A valine in a loop of the target sat amid several side chains from the first helix of the starting 63-residue minibinder. That target was the PAS fold-3 domain-containing protein of Methylobacterium oxalidis. All structures and effects came from computational prediction rather than experiment.

Target sequence: MLLRALNKAVTEAEAKLAALDKSQGIIEFDLDGNILTANANFLAILVYTLADIQGAHHSRFVEVAHRDSAEYADFWAKLRHGEYQSGRYKRVASDGREIWIRASYNPVRDRSGKPCKVVTFATDFFLGSAPAQPLAGEALEQAGCVAIEVAKSLGL

Starting binder: PSRAERVFRVFLKMINEPNFEEKAKEYIEILREEQKEELKELLKKPETPKEREKMEEVLKLIQ

This is the structural model for those sequences.
Amino acid sequence: MLLRALNKAVTEAEAKLAALDKSQGIIEFDLDGNILTANANFLAILVYTLADIQGAHHSRFVEVAHRDSAEYADFWAKLRHGEYQSGRYKRVASDGREIWIRASYNPVRDRSGKPCKVVTFATDFFLGSAPAQPLAGEALEQAGCVAIEVAKSLGL
Amino acid sequence: PSRAERVFRVFLKMINEPNFEEKAKEYIEILREEQKEELKELLKKPETPKEREKMEEVLKLIQ
């Protein structure tokens, strides 16, 4: 009975994330910034294959001058301590072209409440969808909240 | 580059990977219909015989 209640909550959360997978770039990192996985939407934004980037560090998406900056080190330090980061970011595609993304980096907590990985939702900031206010930004925040709720449902 | 052109470029980078057709299907599924039409036009211009073979396989997936 308890397992069935947890399974229903997990199934609903998975369905919501599957819906976002169709419209959002999703990439996951460990707390050291190493890439765990990425979906097709994310890979298409920066024109990488998963084989190109799996196991590499987030810094490969960051311009060289910023990689060694205190600001970049602080960005990851905040994520390791569970602090969400969001905004507009300049990233470097596989061919060296600079692309602006709108993204949120969302620490996910384990059962004990400690951060264990970072789930990131991203869209290409300047590719032309109509109008929308960054509904993507709001959807990204909601997806982060769902991930937290799923972790809590599994007993933290 | 448009989203369709970016997807096309990812296909070129992974064209030699095992299970290329199945992987390519994931990218086709994220495109809107007008983007799929743009991708079809890109796929019709292969530069090598191997690209032609693989692009014809992907064209069938967009049907």
């Amino acid at each position: 009975m308890l397992l069935r209640a947890l399974n229903k909550a997990v199934t609903e959360a998975e369905a919501k994330l599957a819906a976002l997978d169709k419209s959002q770039g999703i990439i996951e990192f460990d707390l050291d910034g190493n890439i765990l996985t990425a979906n097709a939407n994310f890979l298409a934004i920066l024109v990488y294959t998963l084989a190109d980037i799996q196991g590499a560090h987030h810094s490969r998406f960051v311009e060289v001058a910023h990689r060694d900056s205190a600001e970049y080190a602080d960005f990851w330090a905040k994520l390791r301590h569970g602090e969400y980061q969001s905004g507009r970011y300049k990233r470097v595609a596989s061919d060296g072209r600079e692309i602006w993304i709108r993204a949120s980096y969302n620490p996910v907590r384990d059962r004990s409440g400690k951060p264990c990985k970072v789930v990131t939702f991203a869209t290409d900031f300047f590719l032309g969808s109509a109008p929308a206010q960054p509904l993507a930004g709001e959807a990204l925040e909601q997806a982060g909240c769902v991930a937290i709720e799923v972790a809590k449902s599994l007993g933290l | 580059p448009s989203r369709a052109e970016r997807v096309f470029r990812v296909f070129l980078k992974m064209i030699n990977e095992p299970n290329f057709e199945e992987k390519a299907k994931e990218y086709i599924e994220i495109l809107r219909e007008e983007q799929k039409e743009e991708l079809k036009e890109l796929l019709k211009k292969p530069e090598t015989p191997k690209e032609r073979e693989k692009m014809e396989e992907v064209l069938k997936l967009i049907q």

The valine, target Val47, met binder Arg6, Arg9, Val10 and Lys13, while the binder's second helix laid Tyr27 and Ile30 against target Ala40. Each design was compared with the reference, the best binder up to that point.

## Design 1

With p.Val10Ile+p.Glu17Lys+p.Glu29Phe, predicted affinity sank far below the reference. Binder Ile10 added target Ala44 to its Val47 contact, and Phe29 settled against target Lys22. Lys17 lost glutamate's faint contacts, while binder Lys13 traded packing on Val47 for hydrogen bonds. These shifts did not explain so large a loss.

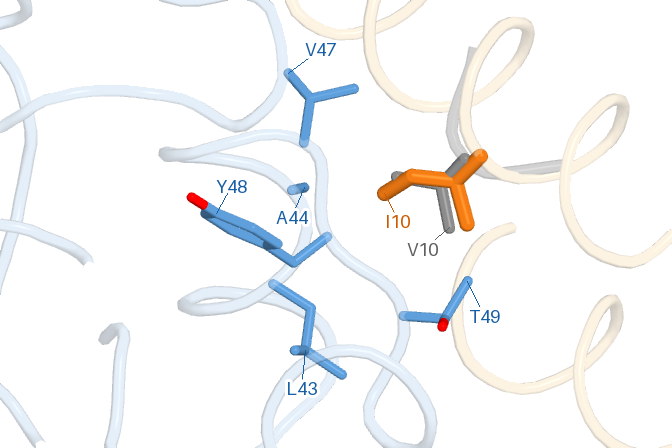
Mutation p.Val10Ile near target Ala44 and Val47, with the old side chain gray, the new one orange and target residues blue. Only one of the repeated predictions is pictured each time, with dashes for its possible hydrogen bonds; a bond that most other predictions lack is treated as absent in the text.

## Design 2

For p.Glu17Lys+p.Tyr27Phe+p.Glu29Arg, the prediction flagged a large affinity loss. No reliable complex emerged. Binder Tyr27, which had rested on target Ala40 and Leu43, lost its hydroxyl, and two peripheral charges were reversed. The responsible change could not be identified.

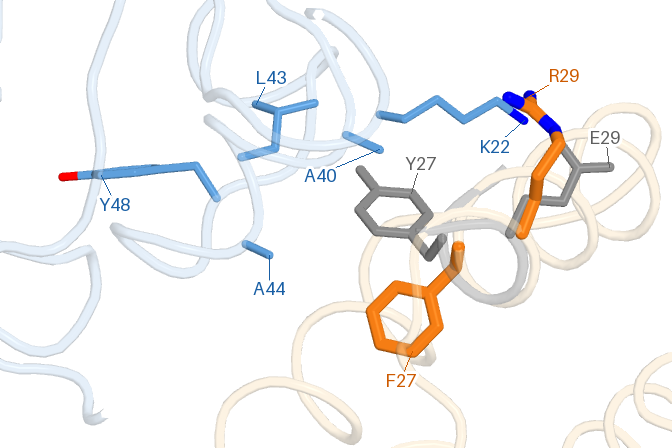
Mutations p.Tyr27Phe+p.Glu29Arg, overlaid on the earlier pose, near target Lys22, Ala40 and Leu43.

## Design 3

Given p.Arg3Met+p.Glu29Arg, the variant was expected to surpass the reference in binding. Binder position 3 exchanged a hydrogen bond to target Asn41 for packing against Ala44 and Leu127, a greasy patch suited to methionine. Binder Arg29 formed a salt bridge with target Asp21, which glutamate would tend to repel. Either could have helped, and both were carried forward.

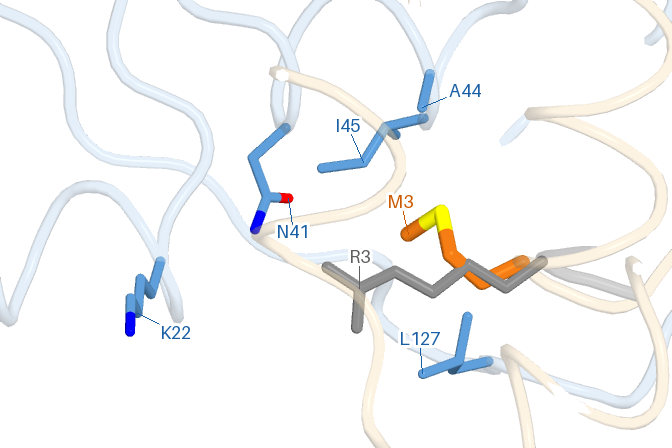
Mutation p.Arg3Met beside target Asn41, Ala44 and Leu127.

## Design 4

The p.Arg9Glu+p.Asn19Glu variant seemed, in the model, to bind less strongly than the reference. Binder Arg9 had paired with target Asp95. Glu9 paired with target Arg97 instead and touched Val47, but its negative charge lay near Asp95, possibly a poor trade. Binder position 19 had no lasting contact in either form.

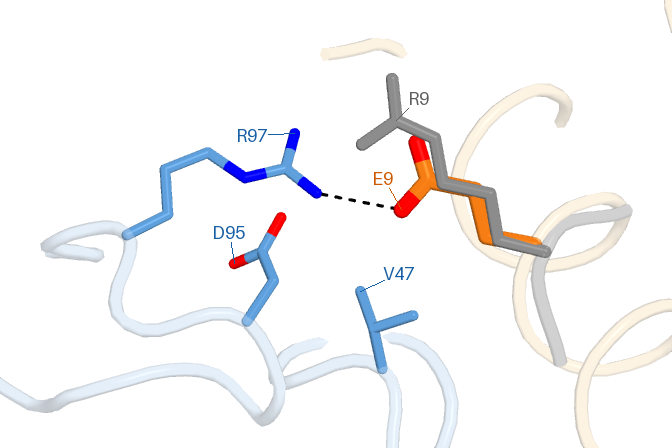
Mutation p.Arg9Glu with target Val47, Asp95 and Arg97.

## Design 5

The predicted binding outcome for p.Lys13Arg+p.Glu26Leu was a large loss. The binder could not be placed with confidence. Its Lys13 had lain against target Thr49 and paired with Asp52, whereas Glu26 had only grazed Ala40. Arginine's broader tip may have fitted poorly despite keeping the charge, though Leu26 could also have been responsible.

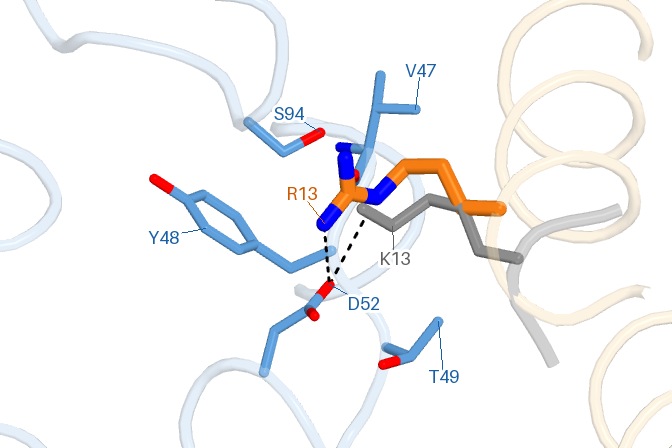
Mutation p.Lys13Arg near target Thr49 and Asp52.

## Design 6

With p.Pro1Glu+p.Arg6Ala+p.Ile30Thr, modelled affinity fell far below the reference. The binding mode became uncertain. Binder Arg6 had packed along target Ala44, Ile45 and Val47, hydrogen-bonded to the Ile45 backbone and paired with Asp124. Alanine lacks the reach and charge for this, a plausible cause, although binder positions 1 and 30 had also been touching the target.

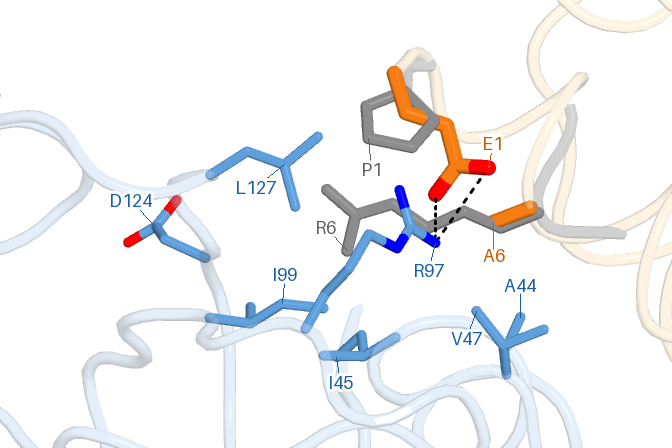
Mutations p.Arg6Ala+p.Pro1Glu near target Ile45, Arg97 and Asp124.

## Design 7

For p.Val10Ile+p.Glu17Lys+p.Tyr27Phe, the flag was a possible affinity loss. Binder Ile10 spread from target Val47 onto Ala44 and Tyr48, Phe27 kept tyrosine's partners, and Lys17 lost the light touch on target Thr49 and Ala51. The contacts left the decline unexplained. As in design 1, extra packing at position 10 came with no predicted benefit.

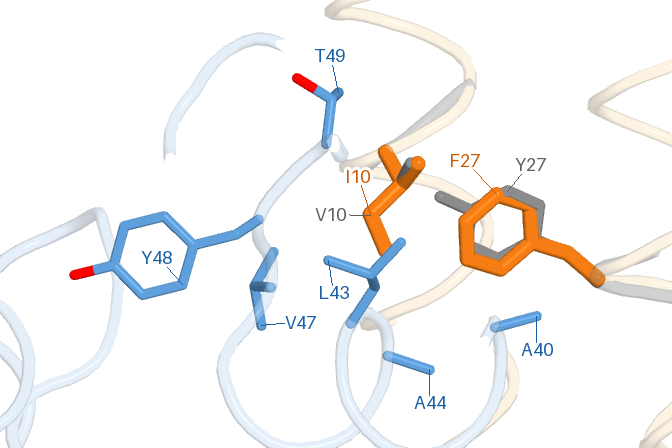
Mutations p.Val10Ile+p.Tyr27Phe near target Leu43, Ala44 and Val47, with the old binder overlaid on the new pose.

## Design 8

Given p.Ile30Gln alone, the variant was expected to fall far short of the reference in binding. No dependable placement was found. Binder Ile30 had packed against target Lys22 and Asn41. Although both are polar, their carbon segments offer surface to cover, and a polar amide probably covered it poorly.

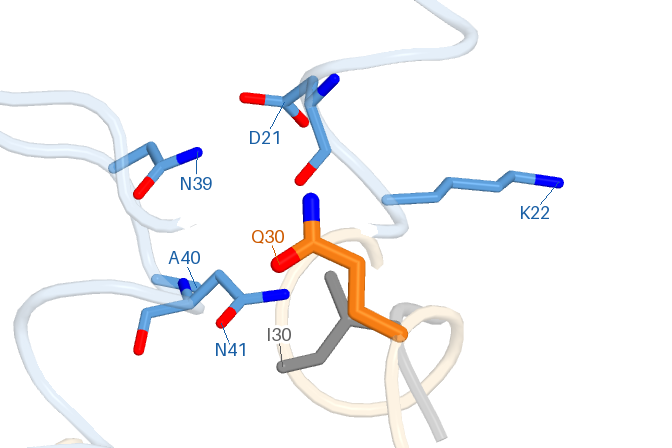
Mutation p.Ile30Gln, overlaid on the earlier pose, near target Lys22 and Asn41.

## Design 9

The p.Arg6Tyr+p.Arg9Phe+p.Ile30Leu variant appeared, by prediction, to bind far less strongly than the reference. Its docking was unresolved. Uncharged rings at binder positions 6 and 9 could not reproduce the salt bridges to target Asp124 and Asp95, which may explain the result. Leucine's own effect remained unknown.

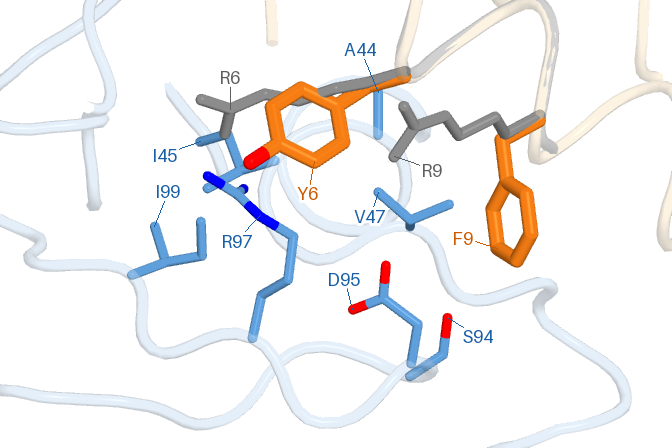
Mutations p.Arg6Tyr+p.Arg9Phe, overlaid on the earlier pose, near target Ile45, Val47 and Asp95.

## Design 10

The computed binding outcome for p.Val10Ile+p.Tyr27Glu was a large loss. The model settled on no convincing arrangement. Binder Tyr27 had covered target Ala40, Leu43 and Ala44, a nonpolar surface where a carboxylate would be costly to bury. Ile10, present in two earlier losses, may have contributed.

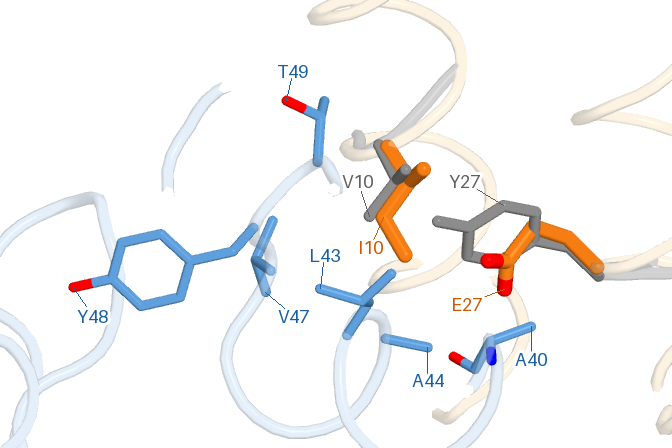
Mutations p.Val10Ile+p.Tyr27Glu, overlaid on the earlier pose, near target Ala40, Leu43 and Val47.

## Design 11

With p.Pro1Ser, predicted affinity rose above the reference. Binder Pro1 had packed against target Arg97, whereas serine merely brushed Arg97 and Leu127. The contacts did not account for the gain, though a more flexible terminus may have helped. Ser1 was carried forward.

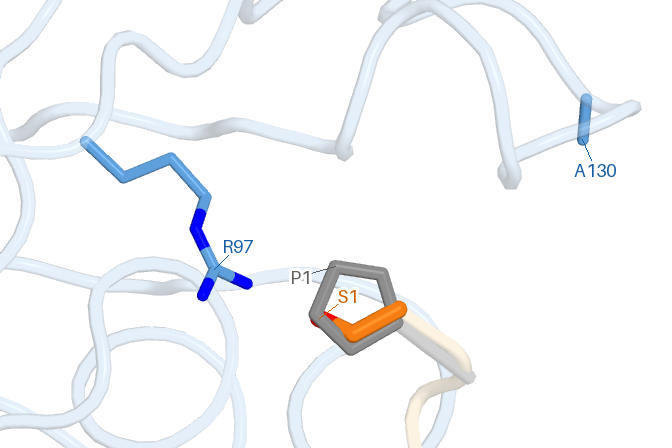
Mutation p.Pro1Ser near target Arg97 and Ala130.

## Design 12

For p.Met3Tyr+p.Glu17Met, the model flagged a large affinity loss. It produced no trustworthy complex. Binder Met3 had nestled against target Ala44, Ile45 and Leu127, where a rigid ring may have been too bulky. Met17 also removed a charge at the interface's edge, so the cause stayed open.

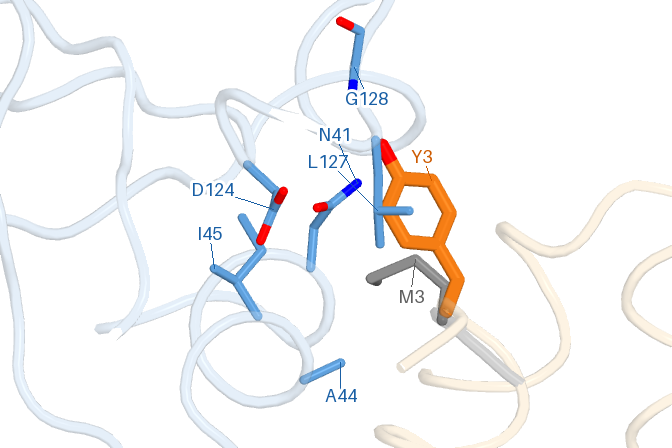
Mutation p.Met3Tyr, overlaid on the earlier pose, near target Ala44, Ile45 and Leu127.

## Design 13

Given p.Lys23Gln+p.Ile30Phe+p.Arg52Lys, the variant was expected to bind better than the reference. Binder Phe30 kept isoleucine's contacts with target Lys22 and Asn41 and extended over Ala40 and Ala44, whose small side chains leave room for a ring. Binder Gln23 only skimmed target Leu50, and Lys52 made no persistent contact. Phe30 was thus the likeliest contributor, though never tested alone. All three were retained.

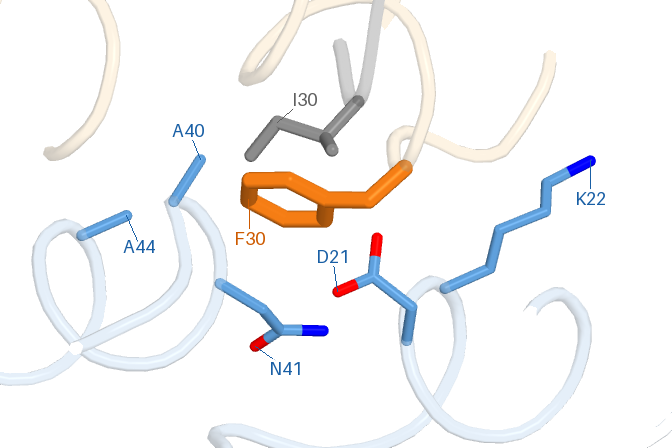
Mutation p.Ile30Phe with target Lys22, Ala40, Asn41 and Ala44.

## Design 14

The p.Glu5Thr+p.Phe30Trp variant seemed, computationally, to bind far less strongly than the reference. Binder Trp30 still met target Lys22, Asn41 and Ala44 but lost Ala40, suggesting that the larger ring seated less well. Binder position 5 stayed clear of the target, though threonine could have destabilized its helix.

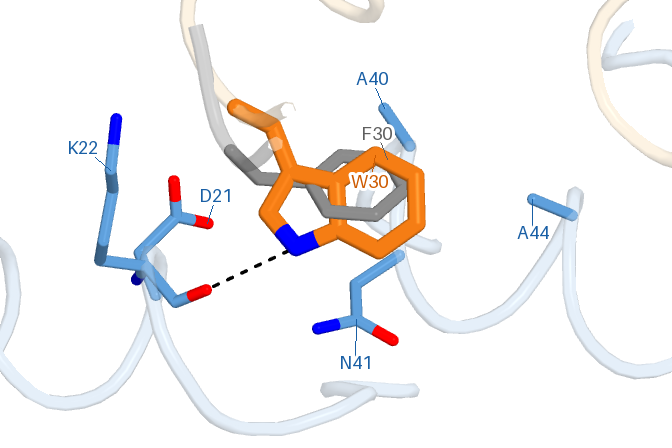
Mutation p.Phe30Trp with target Lys22, Ala40, Asn41 and Ala44.

## Design 15

The predicted binding outcome for p.Arg9Gln+p.Val10Met+p.Tyr27Trp was a large loss. The binder's position became indeterminate. Its Gln9 lacked the charge to pair with target Asp95, Met10 put a longer chain beside Val47, and Trp27 enlarged the ring over Ala40, Leu43 and Ala44. Lost charge, crowding or both could have mattered.

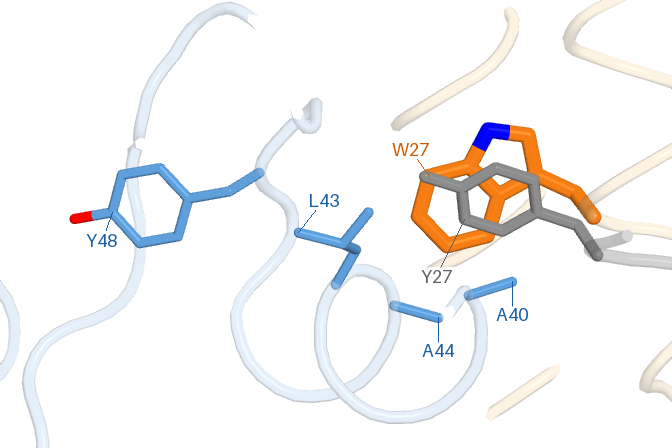
Mutation p.Tyr27Trp near target Ala40, Leu43 and Ala44.

## Design 16

With p.Arg6Lys+p.Glu17Arg+p.Arg29Tyr, computed affinity dropped far below the reference. Binder Lys6 kept all of arginine's partners, Arg17 hydrogen-bonded to target Thr49, and Tyr29 packed on target Lys22, which Arg29 by then only grazed. However, binder Arg9 lost its salt bridge to target Asp95. That may have outweighed the new contacts, but no single mutation could be blamed.

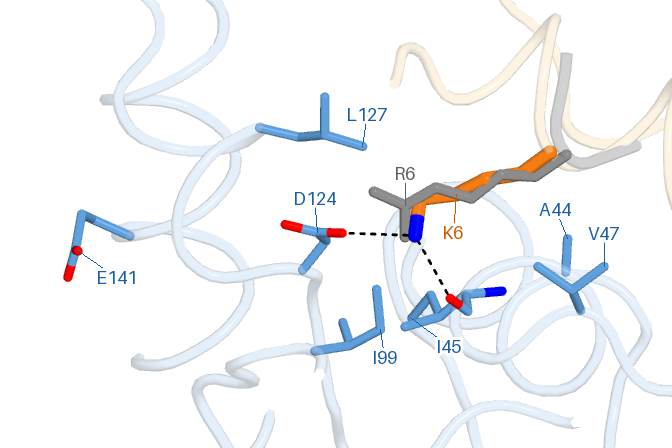
Mutation p.Arg6Lys with target Ile45, Val47 and Asp124.

## What the predictions favored

Design 13 was best overall, with a confidently modelled interface and predicted binding far better than the start. It carried p.Pro1Ser+p.Arg3Met+p.Lys23Gln+p.Glu29Arg+p.Ile30Phe+p.Arg52Lys.

Final binder: SSMAERVFRVFLKMINEPNFEEQAKEYIRFLREEQKEELKELLKKPETPKEKEKMEEVLKLIQ

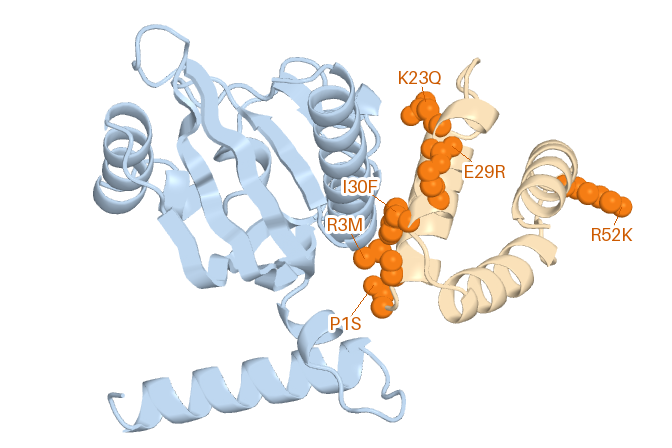
The final complex, with the target pale blue, the binder pale orange and side chains that differ from the start as orange spheres.

The predictions favored a fitted nonpolar core bordered by positive charges. On the binder's first helix, flexible Met3 covered target Ala44 and Ile45, and compact Val10 met Val47. Binder Arg6, Arg9 and Lys13 combined packing with salt bridges to target Asp124, Asp95 and Asp52, respectively. On the second helix, Tyr27 and Phe30 placed single rings over target Ala40 and Ala44, also reaching Leu43 and Asn41, respectively. Serine was preferred to proline at the binder's N-terminus.

The predictions disfavored glutamine at binder position 30 most directly. Designs also fared worse when they enlarged Val10, put tyrosine at 3, used tryptophan at 27 or 30, or replaced Glu17, Tyr27 or any of the three bridging residues, even conservatively. Those mutations came in combinations, so each remains a suspected liability rather than a demonstrated one.